Client: The target is alkyl hydroperoxide reductase E, a peroxide-reducing enzyme. Its sequence: MTETAAAPAPVSVGDVAPDFTLKDQNGVDVTLSSFRGQKNVVVVFYPFAFSGICTGELCEIRDNLEGFVNDKVQVLAVSCDPMFSLRAFADKEAYFFPLLSDFWPHGQVATAYGVFNETAGMAIRGTFLVDTEGVVRWSLVNGPGEARDFSGYHAAVAALG

The starting minibinder, 81 residues long: MSYYEGMTIEELIEELEEEKEELKEYIEFKNKKLGEEYFEDYEEKMDEEELAGFKYNIKENEELLVDIEEMLEILKEILNR

The predicted pose of the binder on its target:
Amino acid sequence: MTETAAAPAPVSVGDVAPDFTLKDQNGVDVTLSSFRGQKNVVVVFYPFAFSGICTGELCEIRDNLEGFVNDKVQVLAVSCDPMFSLRAFADKEAYFFPLLSDFWPHGQVATAYGVFNETAGMAIRGTFLVDTEGVVRWSLVNGPGEARDFSGYHAAVAALG
Amino acid sequence: MSYYEGMTIEELIEELEEEKEELKEYIEFKNKKLGEEYFEDYEEKMDEEELAGFKYNIKENEELLVDIEEMLEILKEILNR
Repeated sequence: MTETAAAPAPVSVGDVAPDFTLKDQNGVDVTLSSFRGQKNVVVVFYPFAFSGICTGELCEIRDNLEGFVNDKVQVLAVSCDPMFSLRAFADKEAYFFPLLSDFWPHGQVATAYGVFNETAGMAIRGTFLVDTEGVVRWSLVNGPGEARDFSGYHAAVAALG
Repeated sequence: MSYYEGMTIEELIEELEEEKEELKEYIEFKNKKLGEEYFEDYEEKMDEEELAGFKYNIKENEELLVDIEEMLEILKEILNR
């Protein structure tokens, strides 16, 4: 029995990242494929807004923005929260990157990436680095209780550029 | 609130009613998950900090729902003048 068995196998390195269009916290439609030829994209799935603890990928990205985001890399964070919640969350925590709402159909994008926990009704913690051609170059999917490790992310971003 | 800029009072009421219903649906879903026994039997464990965050998420959304309801009350009063 594997700790990742609750969901289908996640999108793998070398796969074309499933495309999507989701609204961000400001009501703006964001389409993954719009970044082709423009930027590499890091897609960050997380369970829900307002965790109460400034831990995890979003806080690390916010606090070290220059290490994660540049003119060649875009951050897109994805959860199943409704847009109004994400707007309040972004304002409260000072997130300036897009927080995308996978609310309707509930968890459809997370499912396409193989990171939706249907039992809990939320995304699991998965991070996917997508290059300018739309191909996944690095990924990390955390099981329950696993610490996230961004050391591989920084190496992968450096190799792209 | 730049998202709402340019809406008439009627359009804003309509938008906020929709967002209110989405919040209510989300809160109901989260409370159902919190209270269901199979949540405790999930393959994915929720430690003490994660559970506290789950409850905090519900609380924050409940406060947002109150905020929307207050905004709607004010807007409907203005419209009915």

Where does it sit?

Consultant: Two binder helices lie across the target's Phe48, Phe50 and Phe84, with Asp81, Ser85 and Arg87 nearby. All structures and outcomes here are computed, not measured.

Client: How would the binder edits Asn57Ile and Glu60Arg change engagement?

Consultant: Predicted engagement weakens sharply, and no reliable pose emerges. Isoleucine cannot make Asn57's hydrogen bond to the target's Ala49 backbone, and arginine puts a positive charge where Glu60 pairs with the target's Lys92.

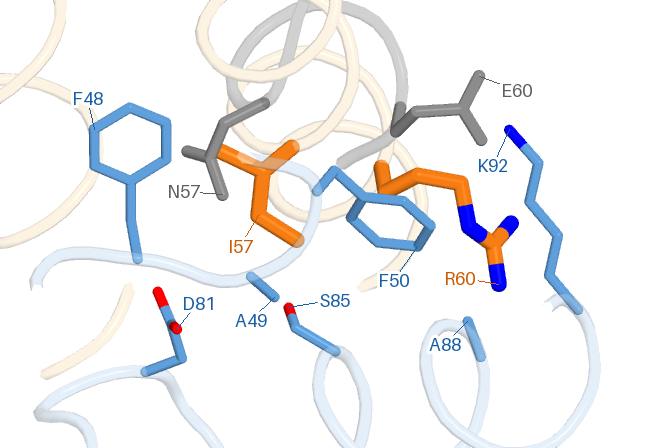
Asn57Ile and Glu60Arg near target Ala49 and Lys92, with old side chains gray, new ones orange and target residues blue. In every panel, a dashed line is a polar contact in that particular model; the description keeps to bonds found in a majority of the models.

Client: Can Glu60Tyr with Asn61Glu out-bind the best design so far?

Consultant: No, it is predicted to fall far short. Tyrosine retains contact with target Phe50 but forfeits the salt bridge. Glu61 still hydrogen-bonds to target Ser85, yet probably repels the target's nearby Asp81.

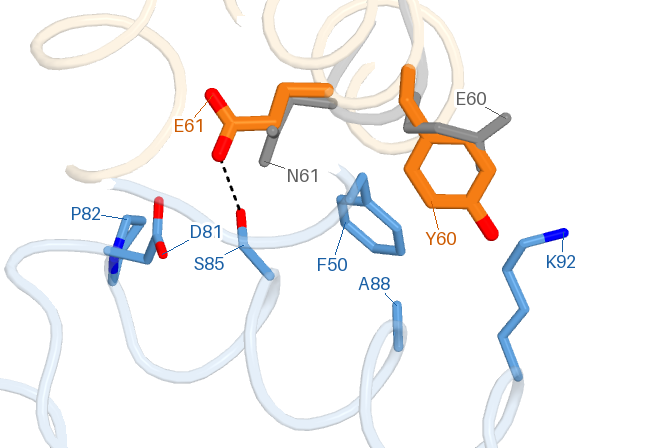
Glu60Tyr and Asn61Glu near target Phe50, Asp81, Ser85 and Lys92.

Client: Does Lys33Gln with Leu64Phe lose or gain affinity?

Consultant: It loses much of its predicted affinity. Leu64 nestles among the target's Phe50, Phe84, Ser85 and Ala88. Phenylalanine, perhaps too bulky, reaches only Phe84 and Ala88, and the binder shifts. Gln33 trades a backbone hydrogen bond with target Thr119 for one with Ala120.

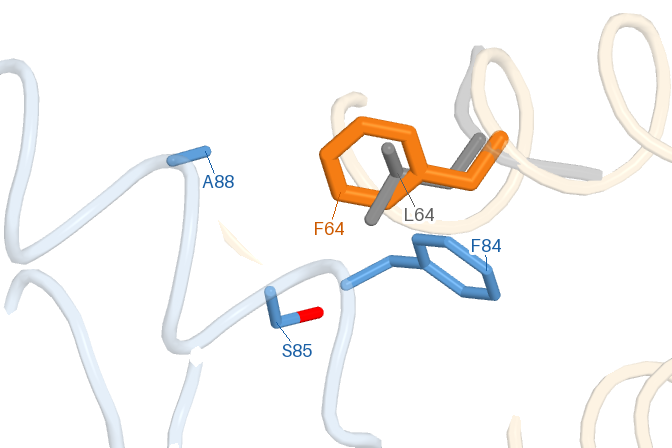
Leu64Phe near target Phe84, Ser85 and Ala88, with the old binder laid onto the new pose.

Client: Characterise the effect of Glu22Ile with Leu64Val.

Consultant: Unfavourable: modelled binding suffers. Ile22 adds target Pro82 and Phe84 to the existing Phe103 contact, but the shorter Val64 only grazes target Ala88, probably leaving leucine's niche underfilled.

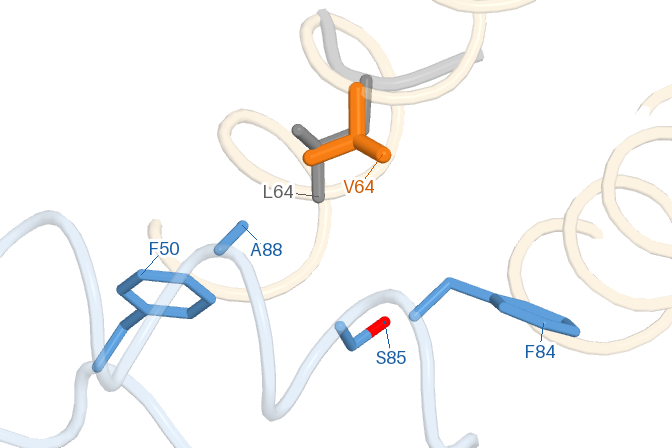
Leu64Val near target Phe50, Phe84, Ser85 and Ala88.

Client: How would Tyr42Phe and Gly53Ile change engagement?

Consultant: They weaken predicted engagement. Phe42, in a binder loop, newly meets target Thr119. Where glycine scarcely reaches the target, isoleucine rests against its Phe48, Ser51 and Ile53. These added contacts do not explain the loss.

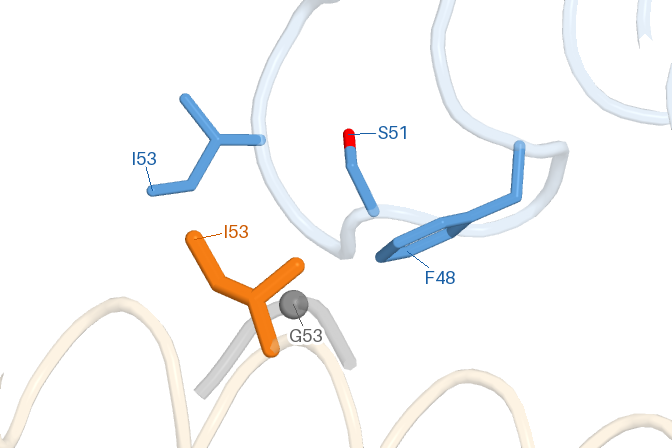
Binder Gly53Ile near target Phe48, Ser51 and Ile53.

Client: Can Glu22Arg with Gly53Arg out-bind the best design so far?

Consultant: No, the prediction is roughly a tie. Arg22 adds contact with target Trp104, and Arg53 hydrogen-bonds to the target's Phe50 backbone. But the binder shifts, losing hydrogen bonds to target Asp81 and Arg87, which may cancel the gains.

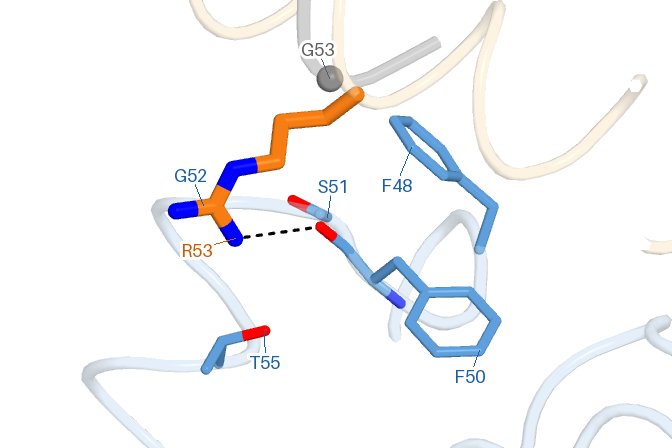
Gly53Arg near target Phe48, Phe50, Ser51 and Gly52.

Client: Does Lys30Ile with Tyr56Ala lose or gain affinity?

Consultant: It loses predicted affinity. Position 30 has little contact either way. Tyr56, however, covers target Phe50 and Gly52 and hydrogen-bonds to Lys92, while alanine only brushes Phe50, the likelier cost.

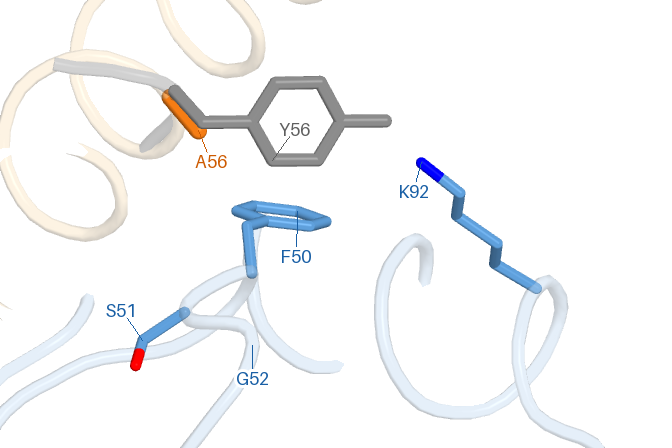
Tyr56Ala near target Phe50, Gly52 and Lys92.

Client: Characterise the effect of Tyr4Ser with Leu64Met.

Consultant: Very unfavourable: predicted binding suffers, and the pose becomes uncertain. Serine is probably too short for Tyr4's hydrogen bond to target Arg87, and flexible methionine may fill leucine's niche poorly.

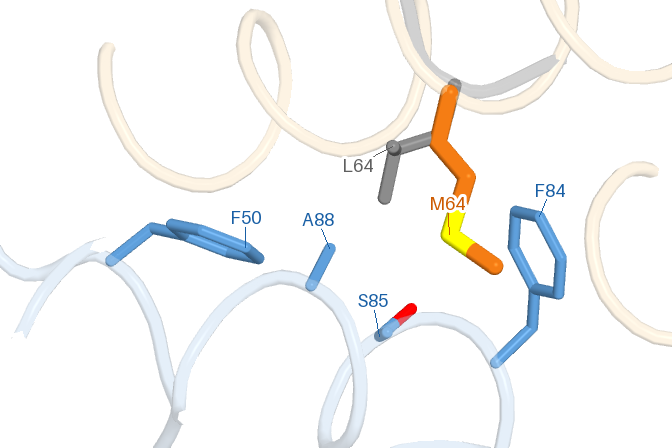
Leu64Met laid onto the earlier pose, near target Phe50, Phe84, Ser85 and Ala88.

Client: How would Leu23Gln and Leu64Gln change engagement?

Consultant: They greatly weaken modelled engagement. Both leucines lean on target Phe84. In a shifted pose, Gln23 touches target Pro82 instead, while Gln64 hydrogen-bonds to the backbone of Phe84 and Ser85 but leaves Phe50 and Ala88. Polar bonds seem a poor substitute for hydrophobic packing at 64.

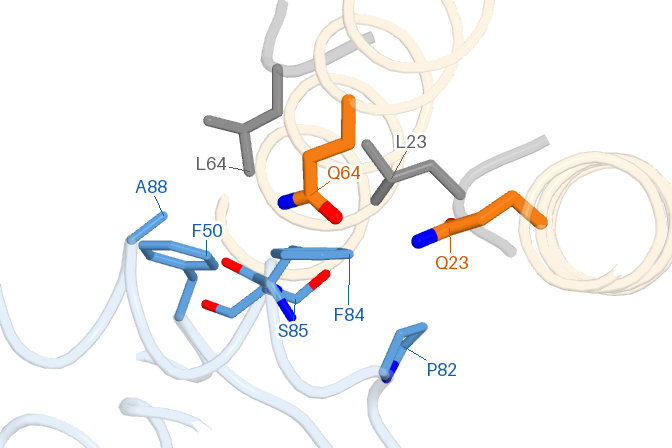
Leu23Gln and Leu64Gln near target Phe50, Pro82, Phe84 and Ser85.

Client: Can Gly53Tyr with Asn61Gln out-bind the best design so far?

Consultant: No, it falls short in the prediction. Tyr53 adds packing against target Ser51 and Gly52, and Gln61 preserves the hydrogen bond to target Ser85. The contacts leave the cause unclear.

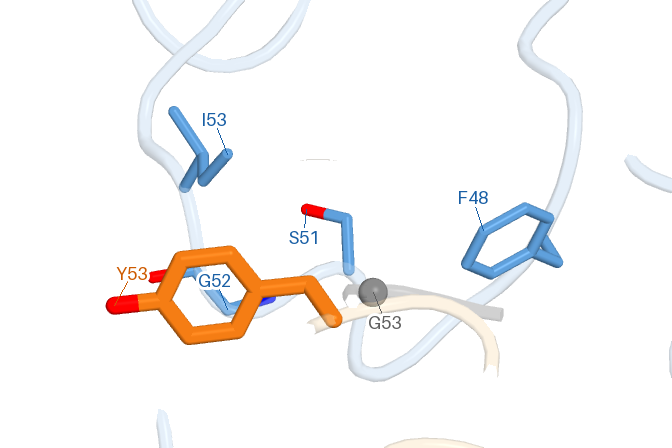
Gly53Tyr near target Phe48, Ser51 and Gly52.

Client: Does Tyr26Glu with Ile68Met lose or gain affinity?

Consultant: It loses predicted affinity heavily. Tyr26, on the first helix, hydrogen-bonds to target Asp81 and lies against Pro82 and Phe103. Glutamate keeps only the Pro82 packing and brings like charge beside Asp81, the probable problem, since Met68 still touches target Phe84 as isoleucine does.

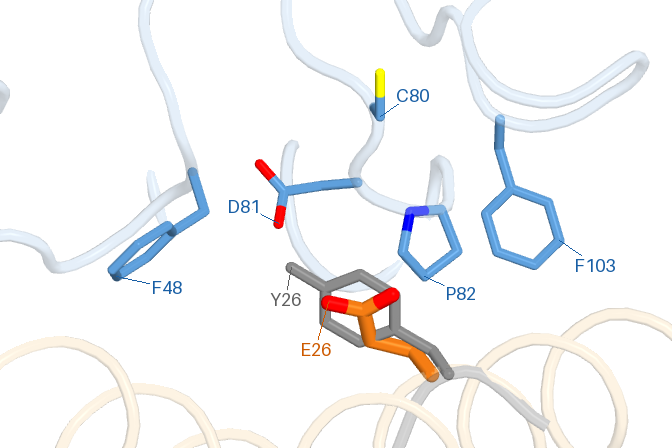
Tyr26Glu near target Asp81, Pro82 and Phe103.

Client: Characterise the effect of Met1Ser with Glu44Asp.

Consultant: Favourable: predicted binding improves, and both edits carry forward. Neither original loop residue contacts the target steadily. Ser1 just skims target Asn26 and Arg87, and Asp44 makes no lasting contact. Binder Phe54 now meets target Met122, but that also happens in losing candidates, so the gain is unexplained.

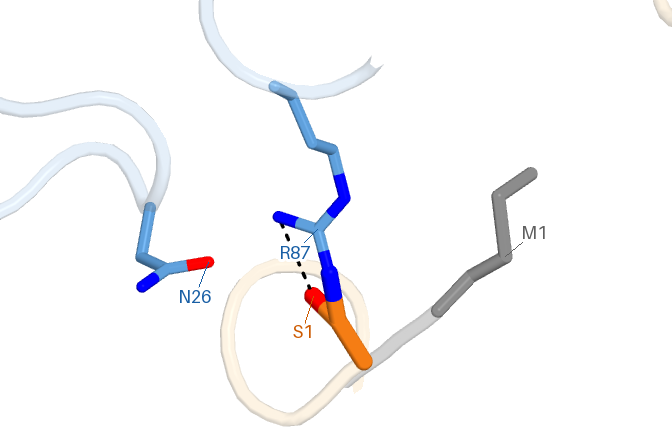
Met1Ser near target Asn26 and Arg87.

Client: How would Tyr3Phe and Tyr26His change engagement?

Consultant: They weaken computed engagement relative to the new best design. Phe3 retains tyrosine's contacts with target Asn26, Gly27 and Met83. His26 still hydrogen-bonds to target Asp81 but no longer packs against it, so its smaller ring may fit less snugly.

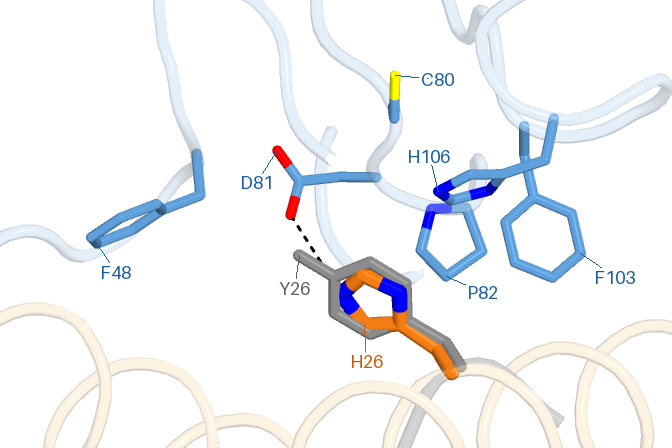
Tyr26His near target Asp81, Pro82 and Phe103.

Client: Can Leu23Glu with Glu37Arg out-bind the best design so far?

Consultant: No, it about ties in predicted binding. Glu23 exchanges packing on target Phe84 for hydrogen bonds to Ser85, and position 37 gains a contact with target Ala120. Position 23 can apparently accept a polar residue, at least in this pairing.

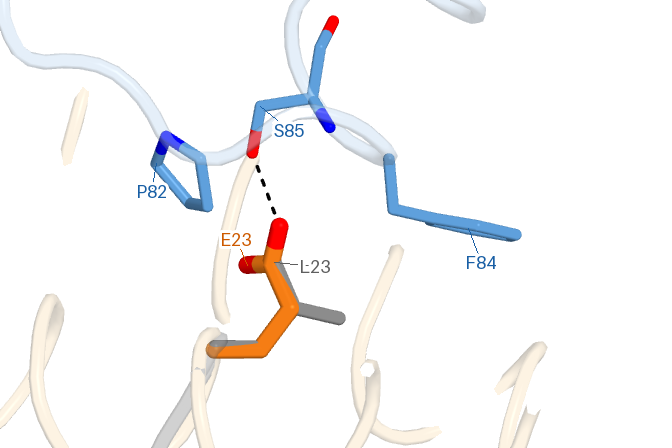
Leu23Glu near target Pro82, Phe84 and Ser85.

Client: Does Gly53Leu with Phe54Ile lose or gain affinity?

Consultant: It loses predicted affinity. Leu53 reaches target Phe48, but position 54 leaves Phe48 and Met122 for target Ala120. Binder Asn57 also loses a hydrogen bond to target Asp81. Leucine may not make up for the missing aromatic ring.

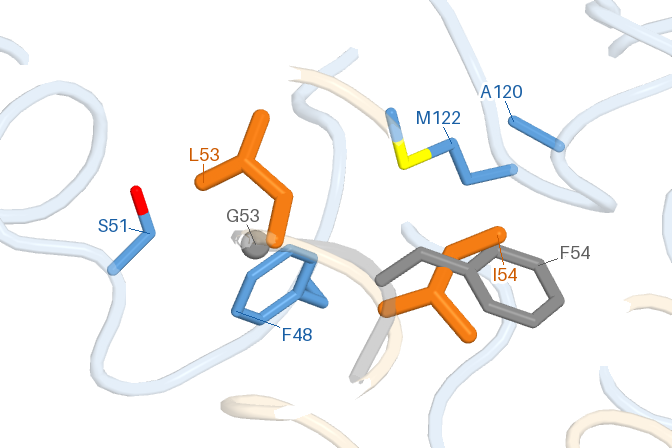
Gly53Leu and Phe54Ile near target Phe48, Ala120 and Met122, with the old binder laid onto the new pose.

Client: Characterise the effect of Tyr3Phe with Glu40Leu.

Consultant: Favourable: modelled binding improves, and both edits are kept. Phe3 adds target Arg87 to tyrosine's contacts. Leu40 settles against target Thr119, where glutamate has no steady partner. Extra nonpolar packing at the edges plausibly helps, though neither edit appears alone.

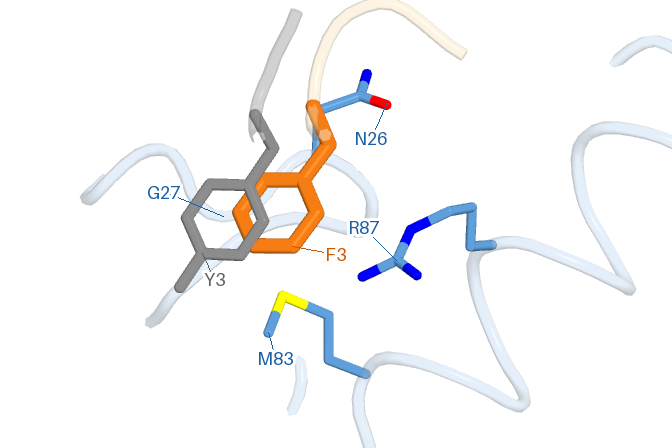
Tyr3Phe near target Asn26, Gly27, Met83 and Arg87.

Client: Which design is best overall?

Consultant: The one combining Met1Ser, Tyr3Phe, Glu40Leu and Glu44Asp, all in loops. It is predicted to bind far better than the start, with a confidently modelled interface: SSFYEGMTIEELIEELEEEKEELKEYIEFKNKKLGEEYFLDYEDKMDEEELAGFKYNIKENEELLVDIEEMLEILKEILNR

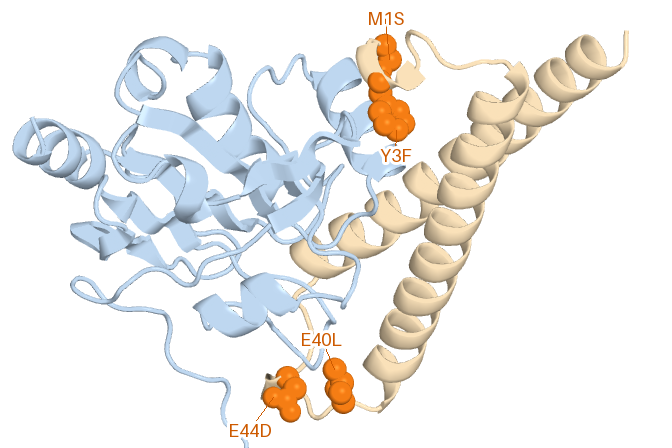
The final complex, target pale blue and binder pale orange, with changed side chains as orange spheres.

Client: What does this target want from a binder?

Consultant: Paired edits make each inference tentative, but the predictions favor leucine at binder position 64, between target Phe50 and Phe84, and aromatics at 54 and 56, against target Phe48 and Phe50. They favor hydrogen bonds from binder Tyr26 to Asp81, Asn57 to the Ala49 backbone, Asn61 to Ser85 and Tyr4 to Arg87. Glu60 is worth keeping, though its salt bridge to target Lys92 is absent from the final model.

At the binder's edges, they favor Phe3 and Leu40 together. They disfavor acids at 26 or 61 beside target Asp81, larger, smaller or polar replacements for Leu64, and bulky hydrophobic residues in place of binder Gly53.